Nanobody design against a Salicaceae TF-B3 domain-containing protein

Target, a TF-B3 domain-containing protein from Salicaceae (possibly one domain of it): MEVLMEKKLSQTDIEYRLAFPTSSLRAFPMPEGETAVYFEATDTLENEWNFRLSIRGENDRYTKPVITGDWLQFVRDKGLKVGDKIFLTREEGVNGVRYSIRAERKIFKVWANVQ

Starting nanobody (VHH): QVQLQESGGGLVQAGGSLRLSCTTSGFTISDYALSWFRQAPGEEREFVGAIRGNGGRIDYADSVKGRFTISRDNAKNTFYLQMNSLKTEDTAVYYCAAVLYVFGPGRREDFYKYWGQGTQVTVSS

Predicted complex (target, then binder):
Amino acid sequence: MEVLMEKKLSQTDIEYRLAFPTSSLRAFPMPEGETAVYFEATDTLENEWNFRLSIRGENDRYTKPVITGDWLQFVRDKGLKVGDKIFLTREEGVNGVRYSIRAERKIFKVWANVQ
Amino acid sequence: QVQLQESGGGLVQAGGSLRLSCTTSGFTISDYALSWFRQAPGEEREFVGAIRGNGGRIDYADSVKGRFTISRDNAKNTFYLQMNSLKTEDTAVYYCAAVLYVFGPGRREDFYKYWGQGTQVTVSS
């Protein structure tokens, strides 16, 4: 199991798109000419979310990687807010790579799962 | 330049079989989700089946499960739809589609970036 992202959500993450760490791009190799890839992630309730990871803006300028697709729907479904923590993890299995997403919220100085 | 081209459509009697081919160029097909969709006149395009990128997992619509088989030949940059026990309700234009994908998406047509032009399959009673 590999943790691709563990971060506290910013206002921009809640409102527009999820910023993705450049160091984790190696998990999403892109052939020449491709600047985005879709992947499915499963949440802790076994719901499936289809995310889009992209690395290029509309003017062919490289930007920081971002996740879109179902991301804002995930934010609304889980009621996520600024300061919540998100985890994106990857596993390699016999049927290929699997992705999981979950969130935590700090309650009384203890991190608790957001279902 | 990514390109997809379907072939193998035609007229067949109910109960018969056809094999569709989708020849691809401009990408390594093992890195892509590959799918078949179909559209009958006046209807929305519907999912038929998909083979996922590097995992090879295959997903089928319930209406074709057990009758249709998807396969691929990476050396020929081609993937196939073998259609058996055809029914008149299988009459449609069949499209192949591709998108760069690590795992899933399978069923959602709005995720697919590249599309063939379609091939007509007509099943007569």

The site comprises target strand residues Ala36 to Glu40, Asn50 and Val97 to Tyr99, loop residues from Phe28 to Glu34, and Asp70 in a helix. The binder's CDR3 lies along it, with Leu100 and Val102 pairing backbone to backbone with target Tyr38, and Phe103 doing so with target Glu40. Binder Val99, Tyr101 and Phe111 surround target Tyr38, while binder Tyr32, Lys113 and Tyr114 converge on target Glu34. Binder Arg108 forms a salt bridge with target Asp70. Numbering is sequential along each chain, with no antibody scheme.

All structures and outcomes here are computed predictions, untested by experiment. Each step makes a swap in the reference, meaning the best design so far, and is compared with it.

1. G55N gives a poorer predicted binder than the starting design, which remains the reference. Binder Gly55, in CDR2, has no steady contact with the target, and with Asn the model cannot place the binder confidently. Contacts do not explain this, though the loop may need a backbone shape that glycine adopts more easily.

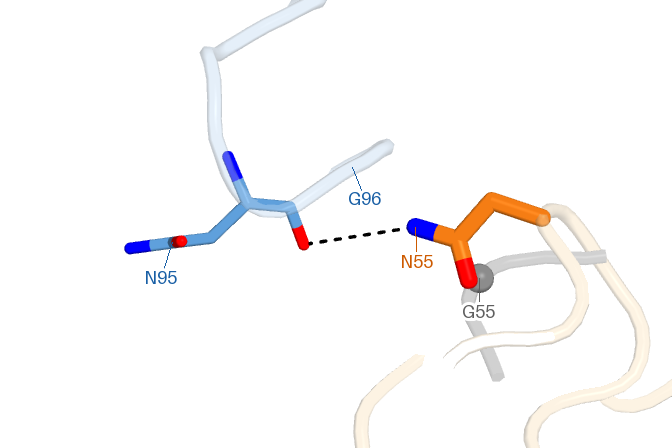
G55N near target Asn95 and Gly96, with the old side chain in gray, the new one in orange and target residues in blue. In every panel, a dashed line is a polar contact in that particular model; the description keeps to bonds found in a majority of the models.

2. F103N ranks far higher and becomes the reference. In CDR3, Phe pairs its backbone with that of target Glu40 and rests on target Val97 and Arg98. Asn instead bonds to the Glu40 backbone through its side chain and lies against target Glu40 and Tyr99. Binder Arg57 also gains a salt bridge to Glu40. A small amide probably suits this exposed stretch of backbone better than an aromatic ring does.

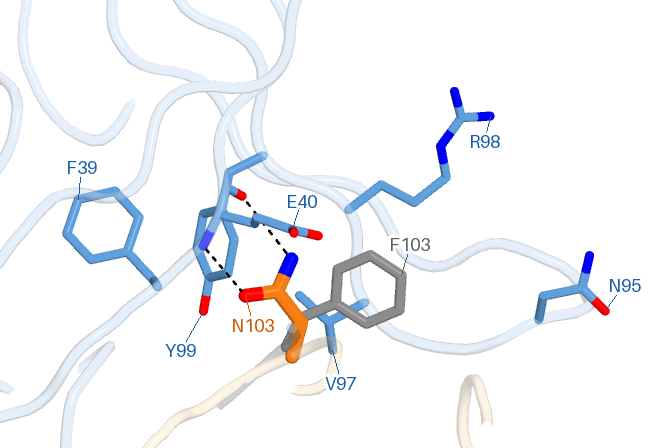
F103N with target Phe39, Glu40, Asn95 and Val97 to Tyr99.

3. L100M is predicted to be very harmful and is dropped. Binder Leu100, in CDR3, nestles among target Met30, Pro31, Glu34 and Val37. Met keeps the backbone bond to target Tyr38 but packs only against Pro31 and Val37, and binder Arg57 loses its salt bridge. The flexible, unbranched chain seems to fill this largely nonpolar patch less well.

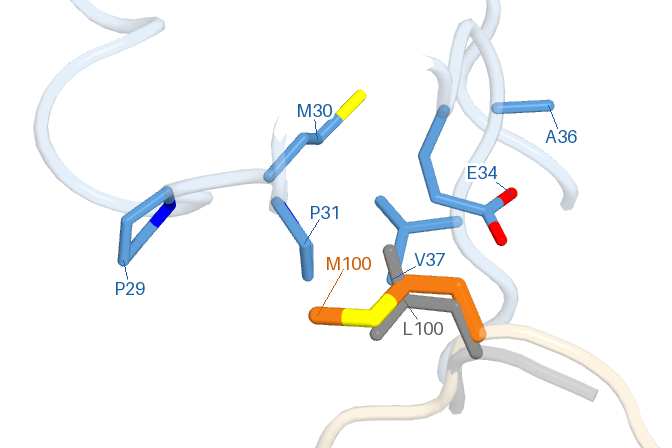
L100M among target Pro29, Met30, Pro31, Glu34, Ala36 and Val37.

4. With N103H the design ranks far lower, so Asn stays. His still touches target Tyr99 and adds a hydrogen bond to the backbone of target Val97. However, it holds target Glu40 backbone to backbone, as Phe did, and the salt bridge from binder Arg57 goes. The new bond apparently cannot replace the fit of Asn against Glu40.

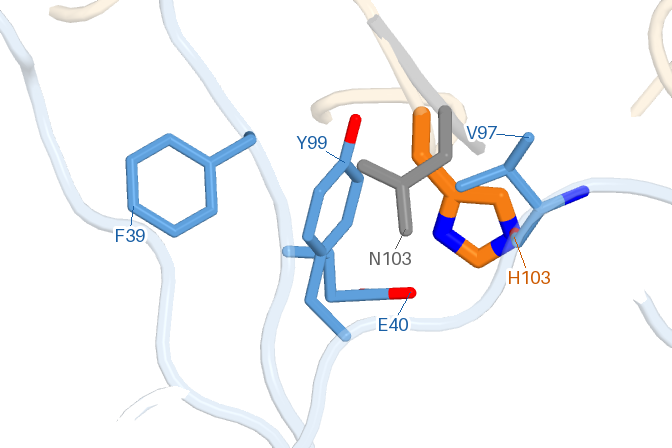
N103H beside target Phe39, Glu40, Val97 and Tyr99.

5. N103M makes the nanobody far less likely to bind, by the model, and is not kept. No reliable complex emerges, so the new contacts are unknown. Met lacks the amide with which Asn bonds to the backbone of target Glu40, a plausible cause.

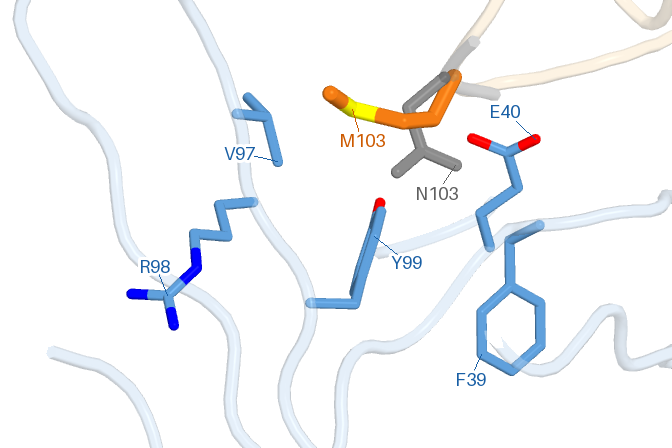
N103M with target Phe39, Glu40 and Val97 to Tyr99.

6. N103Y is computed to be strongly unfavorable, leaving the reference unchanged. The binder's placement is again uncertain. Tyr restores a ring like the starting Phe, and may be too bulky for the place Asn takes beside target Glu40 and Tyr99.

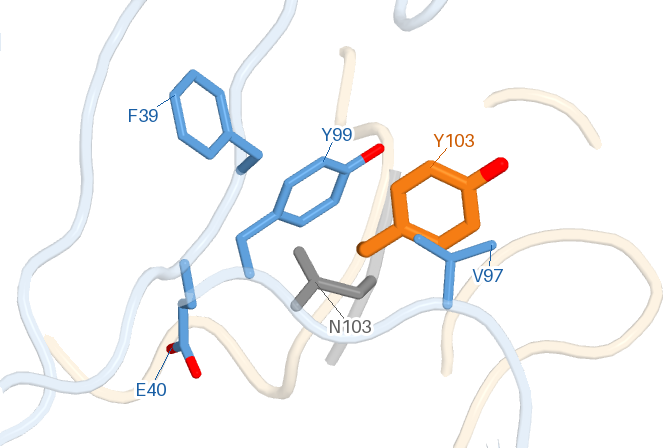
N103Y next to target Phe39, Glu40, Val97 and Tyr99.

7. P105S ranks lower and is set aside. Binder Pro105, in CDR3, makes no lasting target contact, and Ser only grazes target Glu40. Elsewhere, binder Arg57 loses its salt bridge and binder Tyr101 comes away from target Phe39. Replacing rigid proline with serine may loosen the loop and so disturb its neighbors.

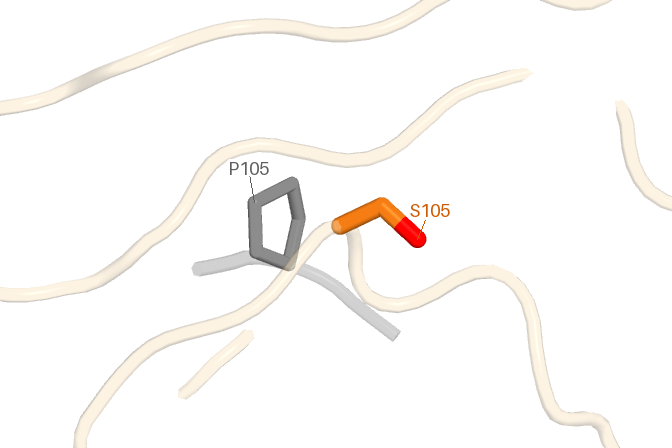
P105S, with no target residue near enough to draw.

8. V99Y yields a poorer predicted binder, so CDR3 keeps Val99. Either side chain leans on target Tyr38. With Tyr, binder Asp31 meets target Pro31 and binder Val102 meets target Val37, but binder Leu100 leaves target Met30 and binder Arg57 loses its salt bridge. The larger residue appears to shift the interface without improving its fit.

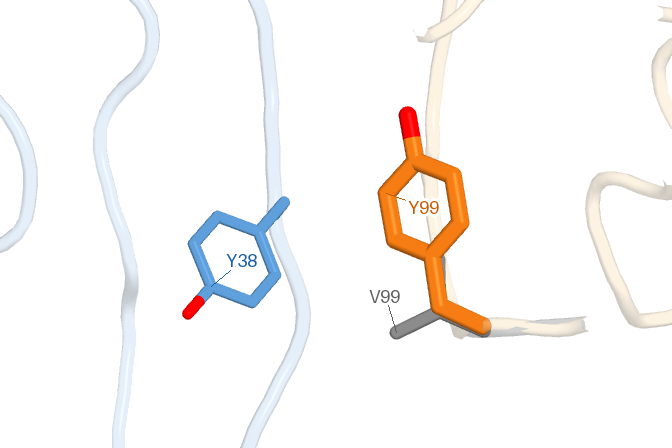
V99Y alongside target Tyr38.

9. K113R is predicted to be harmful and is not carried forward. At this CDR3 position, Lys and Arg both form a salt bridge with target Glu34. The contacts do not account for the difference, but keeping the charge is evidently not enough.

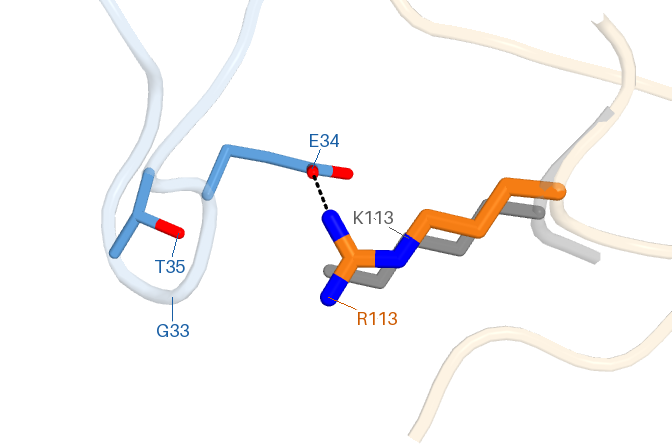
K113R with target Gly33, Glu34 and Thr35.

10. G104Y is computed to be unfavorable, and the reference stands. Binder Gly104, in CDR3, has no stable target contact. Tyr settles against target Glu40, which loses its salt bridge with binder Arg57. The added packing may not repay the loss of glycine's backbone freedom right beside binder Asn103.

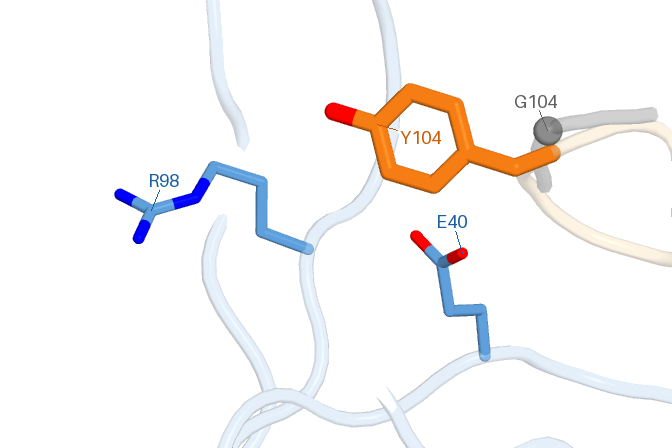
G104Y near target Glu40 and Arg98.

11. N103L produces a much poorer predicted binder and is discarded. The model finds no dependable bound arrangement. Leu resembles Asn in size and branching, but its side chain cannot hydrogen bond to the backbone of target Glu40, which suggests that polarity matters here as well as size.

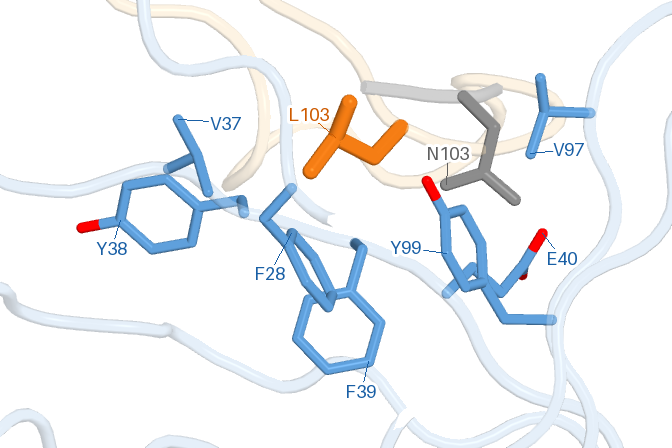
N103L with target Phe28, Val37 to Glu40, Val97 and Tyr99.

12. After L100D the design is far less likely to bind, by the model, so Leu stays. The complex is too uncertain for its contacts to be read. Asp would put a short, charged side chain against nonpolar target Met30, Pro31 and Val37, near the like charge of target Glu34, and both are probably costly.

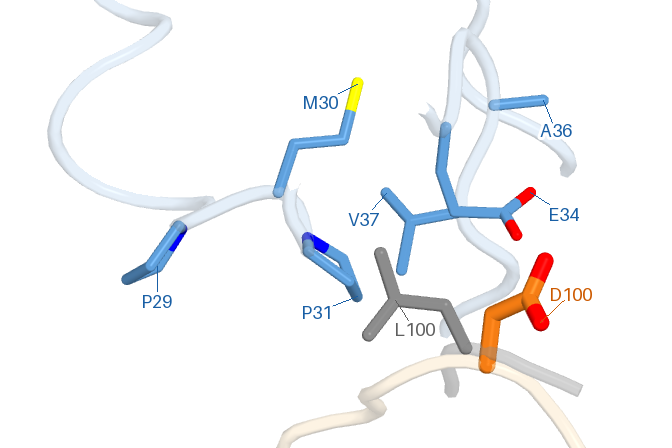
L100D among target Pro29, Met30, Pro31, Glu34, Ala36 and Val37.

13. R57I is predicted to be helpful and joins F103N in the reference. Binder Arg57, in CDR2, forms the salt bridge with target Glu40, whereas Ile has no steady target contact. The contacts do not explain the gain, although exposed salt bridges often contribute little because water competes for both charges. Loss of this bridge is therefore a doubtful explanation for the earlier setbacks.

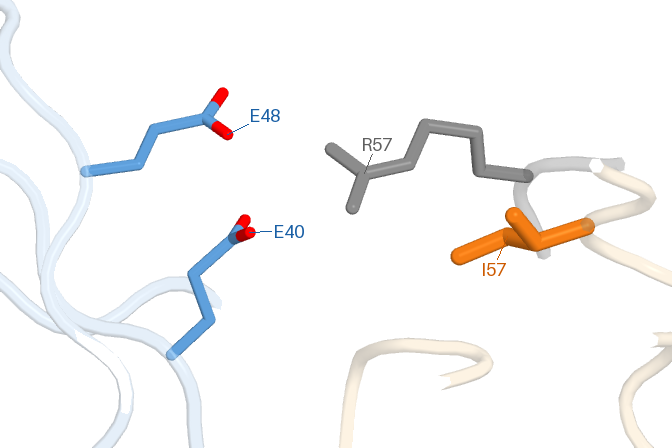
R57I near target Glu40 and Glu48.

14. L100F ranks lower, and Leu is retained. Phe keeps the contacts of Leu, including the backbone bond to target Tyr38, and also reaches target Pro29. Meanwhile binder Val102 trades target Phe28 for target Val37. The ring covers the patch, but its bulk may push the adjoining part of CDR3 out of place.

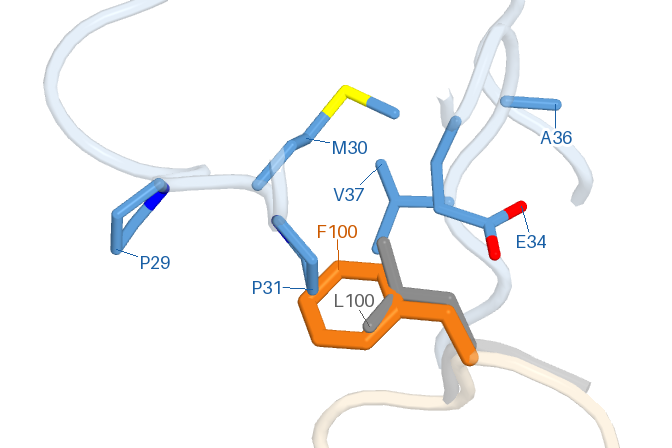
L100F among target Pro29, Met30, Pro31, Glu34, Ala36 and Val37.

15. P105V gives a better predicted binder, which becomes the reference. Neither Pro nor Val stays in touch with the target, so contacts offer no explanation. One possibility is that branched, nonpolar Val restrains CDR3 more than Ser does while allowing a shape that Pro forbids.

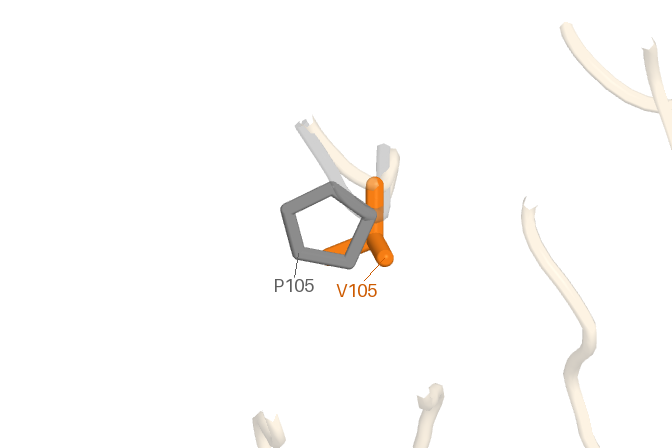
P105V, with no target residue within drawing range.

16. Y32R is computed to be highly unfavorable and is dropped. Binder Tyr32, in CDR1, both hydrogen bonds to target Glu34 and lies against it. Arg replaces this with a salt bridge. Since binder Lys113 already pairs with Glu34, another positive charge probably adds less than the ring and hydroxyl provide.

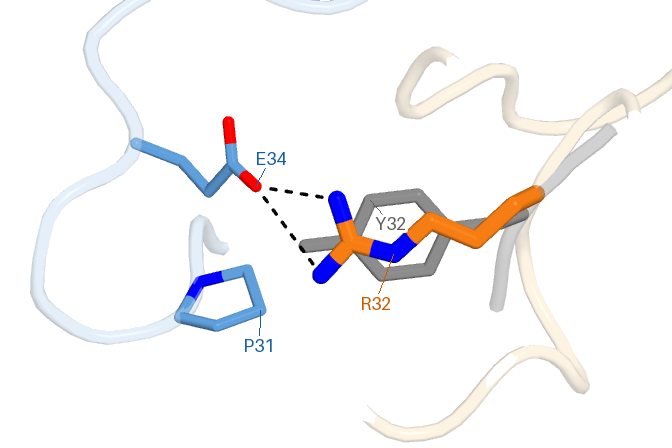
Y32R beside target Pro31 and Glu34.

17. I57N is predicted to be harmless, ranking about the same, and the reference keeps Ile. Neither residue makes a lasting target contact. As polar and nonpolar side chains do about equally well, the gain from R57I likely comes from removing Arg more than from adding Ile.

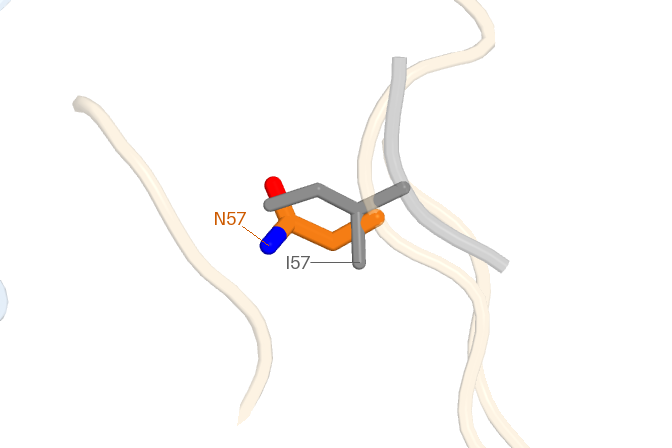
I57N, with no target residue close enough to show.

18. With D110E the design ranks higher and becomes the reference. At this CDR3 position, Asp and Glu alike only brush target Tyr38. The swap keeps the charge and lengthens the side chain by a methylene group, and the contacts leave the benefit unexplained.

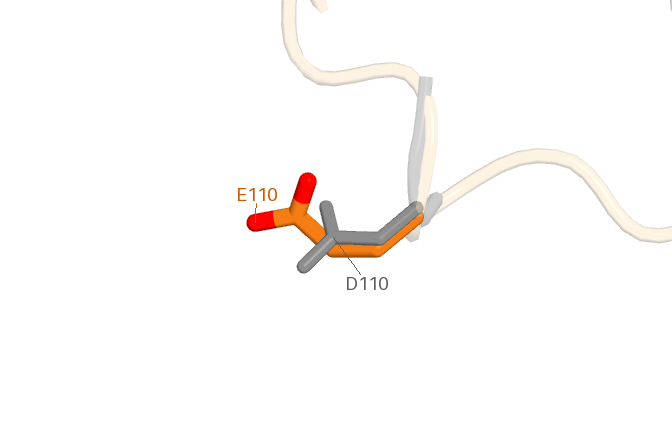
D110E, with no target residue near enough to draw.

The best design overall carries R57I+F103N+P105V+D110E. It is a far better predicted binder than the start, and its interface is modelled with confidence.

Final nanobody: QVQLQESGGGLVQAGGSLRLSCTTSGFTISDYALSWFRQAPGEEREFVGAIRGNGGIIDYADSVKGRFTISRDNAKNTFYLQMNSLKTEDTAVYYCAAVLYVNGVGRREEFYKYWGQGTQVTVSS

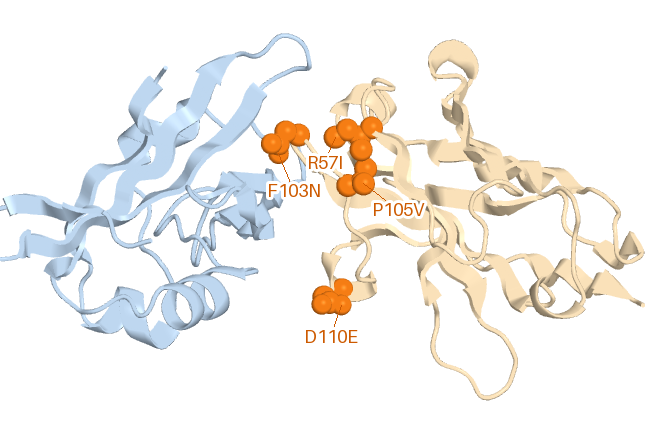
The whole final complex, with the target in pale blue, the binder in pale orange and the side chains that differ from the start as orange spheres.

The predictions favor a CDR3 that runs along the target strand, with binder Leu100 and Val102 bonded to the backbone of target Tyr38. Binder position 100 does best with a branched, medium-sized hydrophobic side chain against target Met30, Pro31 and Val37: Phe ranks lower than Leu, and Met and Asp far lower. Binder position 103 favors the small amide of Asn, bonded to the backbone of target Glu40, over every ring or nonpolar chain tried.

Around this core, the favored design sets binder Val99, Tyr101 and Phe111 against target Tyr38, and binder Val102 against target Phe28, Phe39 and Tyr99. Binder Tyr32, Lys113 and Tyr114 hold target Glu34, binder Tyr101 hydrogen bonds to target Asn50, and binder Arg108 pairs with target Asp70. Of these binder positions only 32, 99 and 113 are probed by swaps, and the model disfavors Tyr at 99 and Arg at 32 or 113.

At the binder's margins, the predictions favor Gly at 55 and 104, an uncharged Ile or Asn at 57, Val at 105 and Glu at 110. They argue against adding bulk or charge merely to gain a contact, since neither extra packing nor an extra salt bridge reliably improves predicted binding at this site.